A lone tyrosine stands among the lysines and arginines of this site on the toxin RelE from Bacillota, with a few nonpolar side chains nearby. The binder is a helical miniprotein of 92 residues. All structures and effects described here are predictions from a structural model, plausible but untested by experiment.

The target sequence: MKKYEIEFYEDKKGQSQIVDWIKELDSNPTKENKSTLKKLYYQMERLEYDGTFIGEPLVKQIEGKIWELRPIPNRVFFATLEDNQLILLHQFRKKSQKTPKREIEQAKRELVDWLERKKG

The starting binder: MTRDEEFIRRKGISREEFEDQMAWYRGAAALQLRRLGFTNPEAIELYAAIIVAQMQFFDRLEDDFDPELFEREVDRNAERVERALRRRGIPR

The predicted pose of the binder on its target:
């Protein structure tokens, strides 16, 4: 059975950038958008069974608990948490070889925000 | 024009995007190989590279990714590659 649970980060208003992105792709189902969604769901299913052991190049550790999932050409930052929990933080489109530092910093803020609100 | 260059031109993608896609497909193939019982990391990497290259050569890497079809293609090609490499003593 599946070992890991995936949750989507929601901000203080209950909004999820990931959910909004998925809805955007669903509303305009080009071949590219459908392929991206199928790759995303494929990789999420593998994460639910095996976590980060699915390995590079499908996932890549970025910093500490923050990892990158690759529903190409997009990236999704996620974090590994206690009790086999995985939190998808946000999506961005990678336009160059380098992961923008601003996206990494956003993921860190999202993780801190999530953890603080779940504690209280 | 090389085969990679022809593929890139036909698909309308950058070299970087092409390399990203090929790595992704090799990763997905590696996952399927592990499900087939392969355990040697070096063998898995080699098999995945060969299988994806063969799928590219026969134009079987579809624009619209279908996980079930992809997995069946990996299974079919893995049997062929295993037989060829086993005669050369390469473990799975």
């Amino acid at each position: 059975m599946k070992k890991y649970e995936i949750e989507f980060y929601e901000d203080k208003k209950g909004q999820s950038q990931i959910v909004d992105w998925i809805k955007e792709l669903d509303s305009n189902p080009t071949k590219e958008n459908k392929s991206t969604l199928k790759k995303l769901y494929y990789q999420m299913e593998r994460l639910e069974y095996d976590g980060t052991f699915i390995g590079e190049p499908l996932v890549k550790q970025i910093e500490g608990k923050i990892w990158e999932l690759r529903p190409i050409p997009n990236r999704v930052f996620f974090a590994t948490l206690e009790d086999n929990q995985l939190i998808l933080l946000h999506q961005f489109r990678k336009k160059s070889q380098k992961t923008p530092k601003r996206e990494i910093e956003q993921a860190k803020r999202e993780l801190v925000d999530w953890l603080e609100r779940k504690k209280g | 024009m090389t085969r990679d260059e022809e593929f890139i031109r036909r698909k309308g993608i950058s070299r970087e995007e092409f390399e990203d896609q090929m790595a992704w497909y090799r990763g997905a193939a590696a996952l399927q190989l592990r499900r087939l019982g392969f355990t040697n990391p070096e063998a898995i990497e080699l098999y995945a590279a060969i299988i994806v290259a063969q799928m590219q050569f026969f134009d079987r890497l579809e624009d619209d990714f279908d996980p079930e079809l992809f997995e069946r293609e990996v299974d079919r090609n893995a049997e062929r590659v295993e037989r060829a490499l086993r005669r050369r003593g390469i473990p799975r």

Each round edits the current lead, which at first is the starting binder. Edited positions always belong to the binder.

The first edit is D to P at position 20, where the aspartate in helix 2 forms salt bridges with target R70 and R75. What is your verdict: a help, a hindrance, or neither for binding? A hindrance, the model predicts. Proline only grazes target I72 and Q97. Losing the charge pairing probably matters, and proline may also strain the helix.

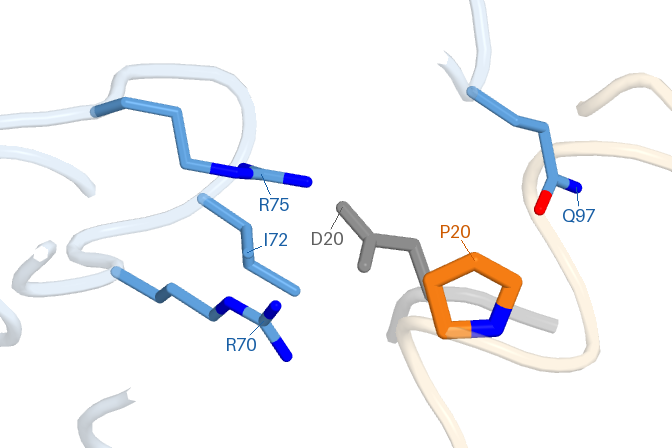
D to P at position 20, with the old side chain gray, the new one orange, and target R70, I72, R75 and Q97 blue. Throughout, dashed lines are the polar contacts of just the one model drawn; the text goes by what most predictions agree on, which may be fewer bonds.

Next come E to G at position 16, L to K at 31 and D to N at 63. E16 skims target Q97, L31 rests against target R46, I54 and L58, and the backbone of D63 hydrogen-bonds to target S35. Does predicted binding get worse or better? Worse, most likely. The binder can no longer be placed reliably. Lysine beside target R46 is a plausible culprit, though the edits are not separated.

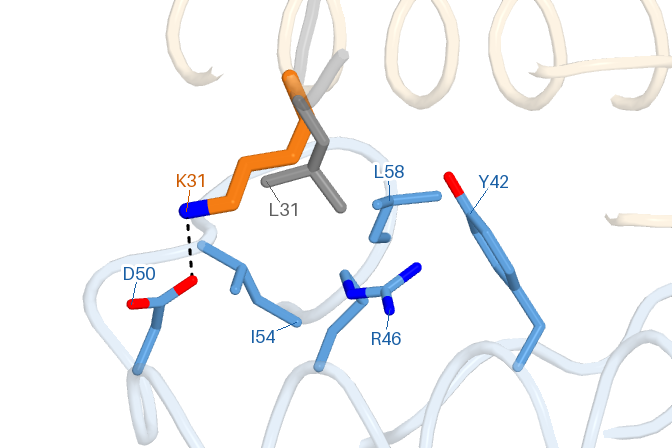
L to K at position 31, with target Y42, R46, D50, I54 and L58.

Now E to N at position 16 alone replaces that helix 2 glutamate at the fringe of target Q97. Weaker or stronger? Neither, by prediction, and the edit is not kept. Asparagine makes the same glancing contact, suggesting that the charge here matters little.

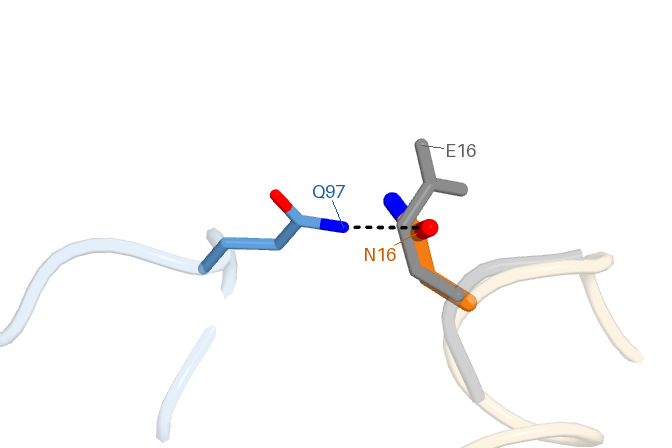
E to N at position 16, beside target Q97.

L to W at position 31 enlarges the helix 2 side chain lying against target R46, I54 and L58. Would that be a gain or a loss for binding? A predicted loss. No dependable bound arrangement emerges, perhaps because a space that suits leucine cannot take the broad indole ring.

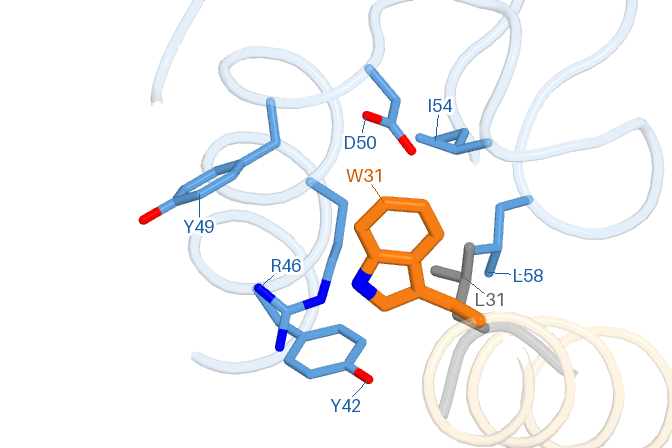
L to W at position 31, with target Y42, R46, Y49, D50, I54 and L58.

This round combines D to E at position 20, E to L at 62 in helix 4, and A to E at 84 in helix 5. D20 pairs with target R70 and R75, while the other two have no lasting partner. A help, a hindrance, or neither? A predicted help, and all three edits enter the current lead.

E20 keeps the bridge to target R75, gives up R70 and leans on I72. L62 brushes target S35, and E84 stays clear. Binder Q21 gains a hydrogen bond to target K39, while binder A23 eases off target P57. The longer acid may usefully combine charge pairing with nonpolar contact, but no single edit can claim the credit.

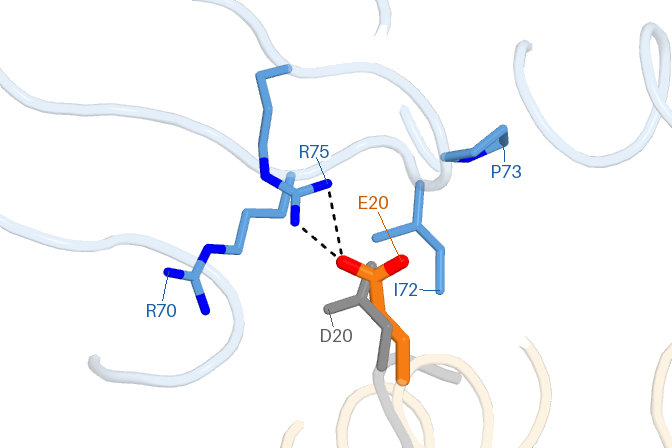
D to E at position 20, with target R70, I72, P73 and R75.

Consider E to S at position 20, Y to R at 25 and D to N at 64. E20 engages target I72 and R75, Y25 grazes target K39, and loop residue D64 pairs with target K38. Is modelled binding worse or better? Worse, most likely. S20 and N64 retain only faint contacts, and R25 brings positive charge close to target K39. Two lost salt bridges and that repulsion probably outweigh a new bridge from binder R35 to target D50.

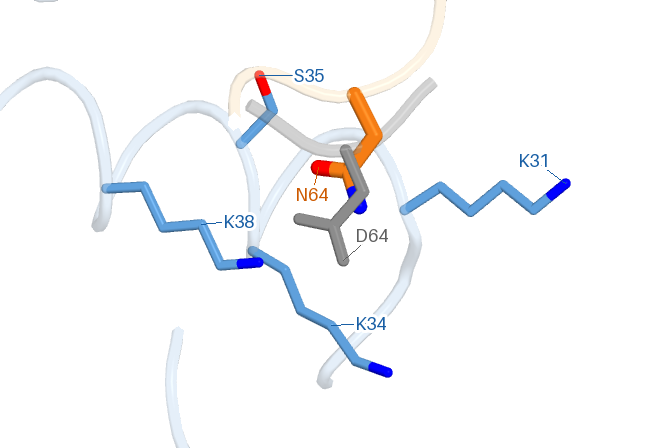
D to N at position 64, with target K31, K34, S35 and K38.

W to S at position 24 replaces a helix 2 tryptophan that nestles among target K39, Y42, Q43, L58 and I72 and hydrogen-bonds to Q43 and the backbone of R70. Weaker or stronger? Much weaker, the model predicts. It finds no convincing placement for the binder, presumably because serine leaves most of that pocket empty.

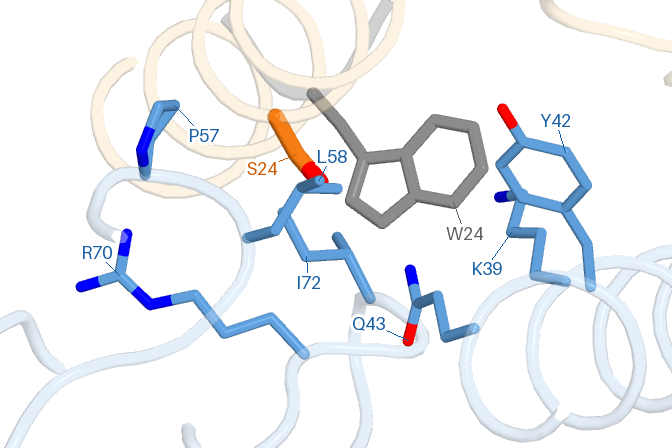
W to S at position 24, amid target K39, Y42, Q43, L58, R70 and I72.

Take E to R at position 20, R to K at 34 and E to D at 71. E20 meets target I72 and R75, R34 hydrogen-bonds to the backbone of target I54, and E71 bridges to target R46. A gain or a loss? A large predicted loss. The bound arrangement becomes uncertain. Arginine facing target R75 would be repelled, and the two shorter replacements may fall short of their partners, so the blame could be shared.

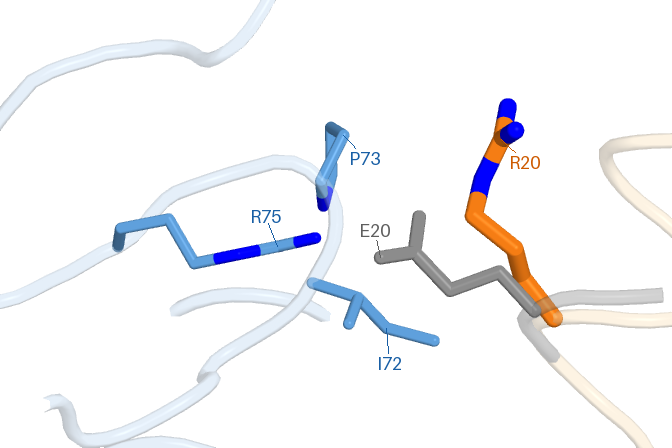
E to R at position 20, with target I72, P73 and R75.

Q to D at position 54 alters a binder loop residue with no regular contact with the target. Your verdict: a help, a hindrance, or neither? A large help, by prediction, and D54 joins the current lead. The aspartate has no target partner either, although binder Y25 now lies against target K39 and hydrogen-bonds to it. Direct contacts at position 54 do not explain the result. A better-settled loop or added negative charge toward a basic site might contribute.

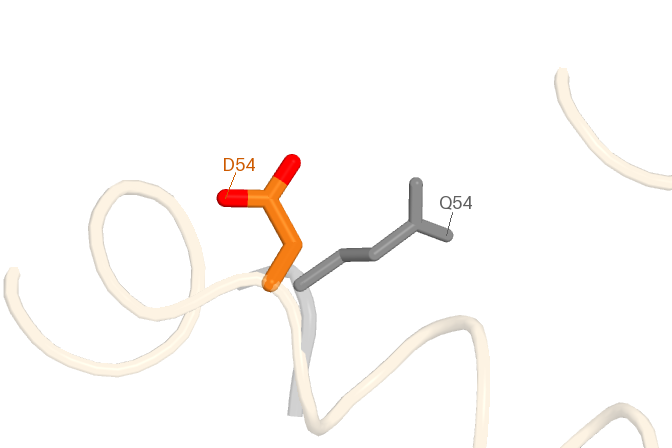
Q to D at position 54, with no target residue near enough to draw.

Here the edits are W to Y at position 24, L to F at 31 and L to H at 62. W24 fills its pocket by target Y42, L31 meets target R46 and I54, and L62 now skims target K31. Does predicted binding get worse or better? Far worse, most likely. No trustworthy complex forms in the model. Tyrosine may not reproduce tryptophan's shape and hydrogen bond, and phenylalanine may crowd position 31, but neither is tested alone.

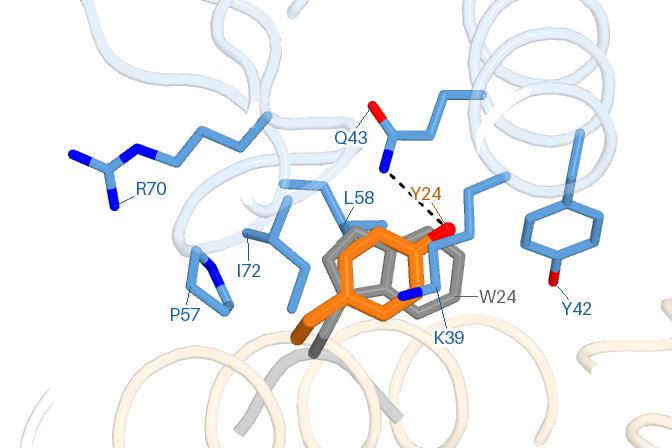
W to Y at position 24, amid target K39, Y42, Q43, L58, R70 and I72.

A to E at position 23 arrives with L to G at 62 and P to R at 91. A23 and L62 lightly touch target P57 and K31 respectively, and loop residue P91 has no partner. Weaker or stronger? Weaker, as computed. E23 presses against target P57, and both E23 and E20 bridge to target R70, while G62 and R91 make no stable contact. Binder Y25, however, loses its hold on target K39. That loss, or glycine loosening helix 4, may outweigh the new bridges.

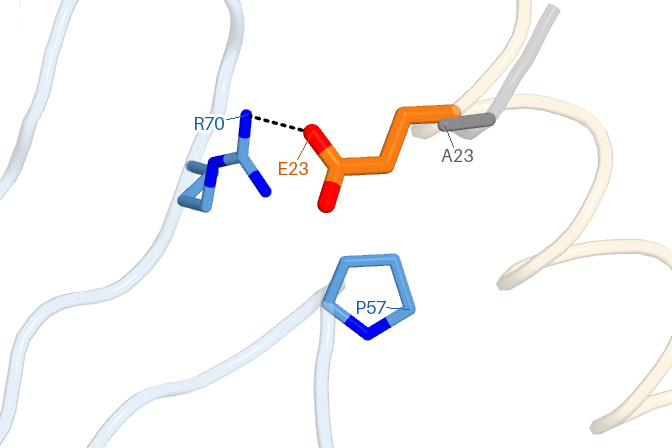
A to E at position 23, with target P57 and R70.

F to D at position 65 replaces a loop residue whose ring lies across target K38, K39 and Y42 and whose backbone hydrogen-bonds to K38. Would this be a gain or a loss? A loss, in the model. D65 hydrogen-bonds to target S35 and bridges to K39, and binder D66 picks up target K38. Yet binder D63 and D64 lose their bridges, and Y25 its hydrogen bond. Reshuffled charge pairs apparently cannot replace the ring's broad contact.

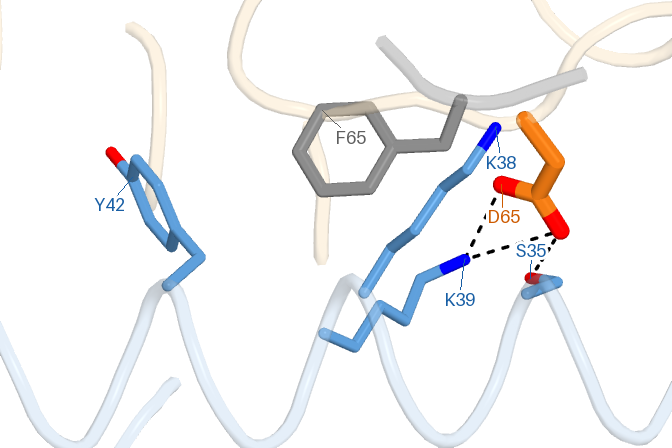
F to D at position 65, with target S35, K38, K39 and Y42.

W to L at position 24 puts a smaller nonpolar side chain where the indole spans target K39, Y42, Q43, L58 and I72. A help, a hindrance, or neither? A severe hindrance to predicted binding. Leucine reaches only target L58 and I72 and cannot hydrogen-bond to the R70 backbone, while binder Q21 and Y25 let go of target K39. Being hydrophobic seems insufficient here.

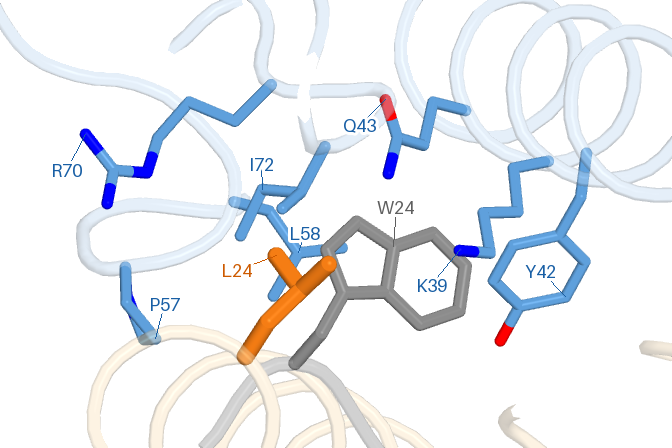
W to L at position 24, amid target K39, Y42, Q43, L58, R70 and I72.

T to R at position 39 and I to L at 90, both in loops, accompany L to A at 85 in helix 5. None of the old residues consistently touches the target. Is modelled binding worse or better? Worse, most likely. The replacements also stay clear, yet contacts shift, and binder Y25, D63 and P67 lose links to target K39, K31 and Y42. The cause is unclear, though altered internal packing or added positive charge could act indirectly.

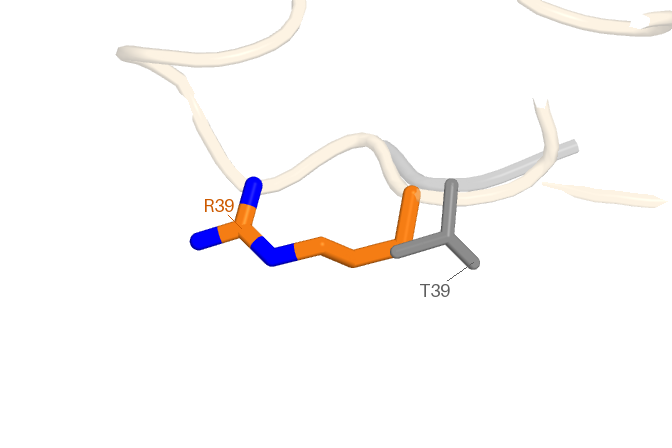
T to R at position 39, with no target residue within drawing range.

Now take Q to K at position 21, I to A at 50 and E to I at 73. Q21 hydrogen-bonds to target K39 and rests on I72, while the others, in helices 3 and 5, lack target partners. Weaker or stronger? Much weaker, by prediction. K21 merely grazes target I72, A50 and I73 remain uninvolved, and binder Y25 loses its bond to target K39. Lysine cannot accept a hydrogen bond as glutamine does, though the other edits may also disturb the fold.

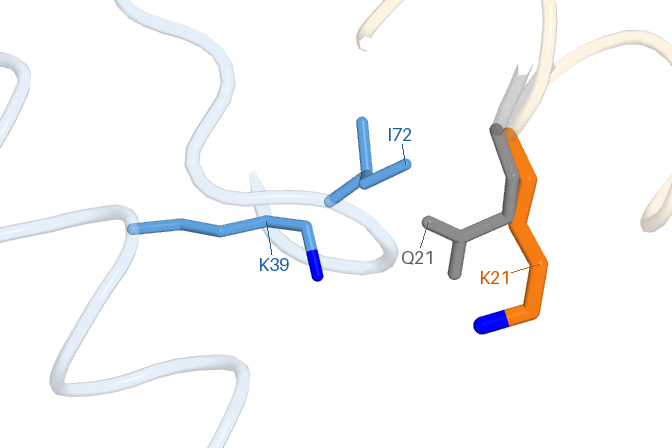
Q to K at position 21, with target K39 and I72.

E to N at position 71 changes a helix 5 residue that, in the current lead, just brushes target Y42. A gain or a loss? Neither one, the model suggests, so the lead stands. N71 and the backbone of binder A28 both gain hydrogen bonds to target Y42, which may simply replace bonds to water.

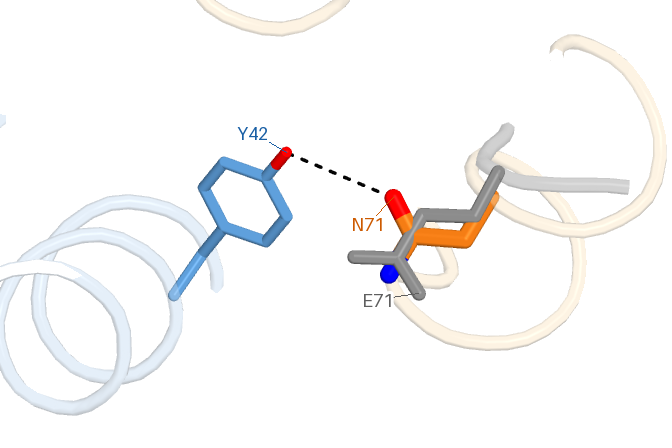
E to N at position 71, beside target Y42.

Q to Y at position 21 swaps out the helix 2 amide that bonds to target K39 and lies against I72. What is your verdict: help, hindrance, or neither? A large predicted hindrance. Tyrosine keeps the I72 contact but not the hydrogen bond. Binder W24 gains contact with target R70, while binder D63 loses its bridge to target K31. A compact hydrogen-bond acceptor appears to suit this spot.

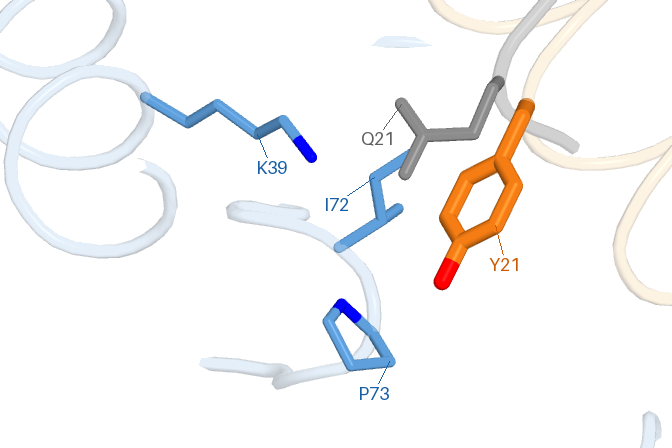
Q to Y at position 21, with target K39, I72 and P73.

G to K at position 27 comes with A to L at 28 and P to M at 67. G27 skims target P57 and L58, while A28 and P67 sit against target Y42. Does predicted binding get worse or better? Far worse, most likely. The binder shifts on the target. K27 bridges to target E56, both K27 and L28 meet target P57, and M67 stays on Y42. Binder W24 slides from target Y42 and Q43 toward P57, suggesting that added bulk on helix 2 pries it out of place.

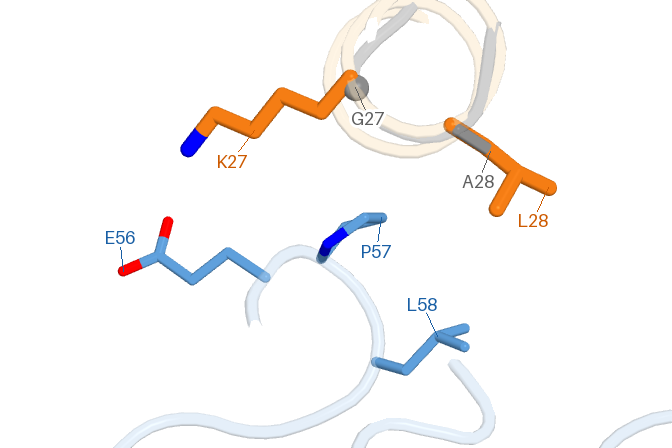
G to K at position 27 and A to L at 28, with the old binder laid onto the new pose beside target E56, P57 and L58.

The best design overall is the lead from the ninth round, carrying D to E at position 20, Q to D at 54, E to L at 62 and A to E at 84. It is predicted to bind far better than the start, with a confidently modelled interface.

Its sequence: MTRDEEFIRRKGISREEFEEQMAWYRGAAALQLRRLGFTNPEAIELYAAIIVADMQFFDRLLDDFDPELFEREVDRNAERVERELRRRGIPR

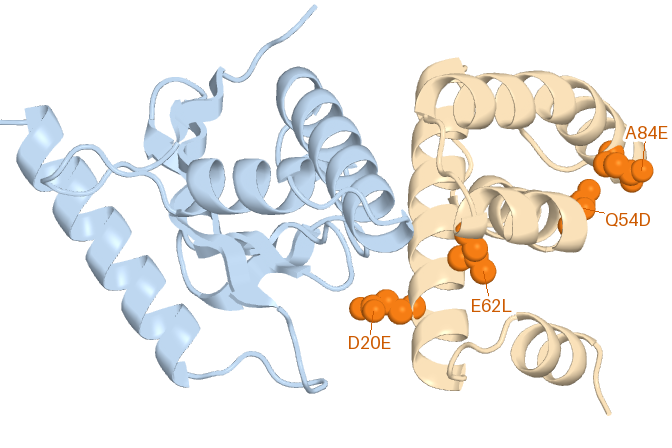
The whole final complex, with the target pale blue, the binder pale orange and side chains that differ from the start as orange spheres.

The predictions favor a binder anchored by tryptophan at position 24, reaching from target Y42 to I72 and bonding to the backbone of R70. Along the same helix, they favor an acid at 20 for target R75, glutamine at 21 and tyrosine at 25 for target K39, and leucine at 31 against target R46 and I54. Small residues at 27 and 28 probably let this helix sit close. A second patch uses binder F65 and P67 around target Y42, with acids at 63 and 64 meeting target K31 and K38. Away from the interface, aspartate at binder position 54 is strongly favored, for uncertain reasons.

The predictions disfavor smaller side chains at 24, proline at 20, bulky rings at 21 or 31, and trading the ring at 65 for an acid. Positive charges facing the target's lysines and arginines also look unfavorable, though that evidence comes from combined edits. In these models, an extra salt bridge is a poor bargain when it costs the existing fit around target K39 and Y42.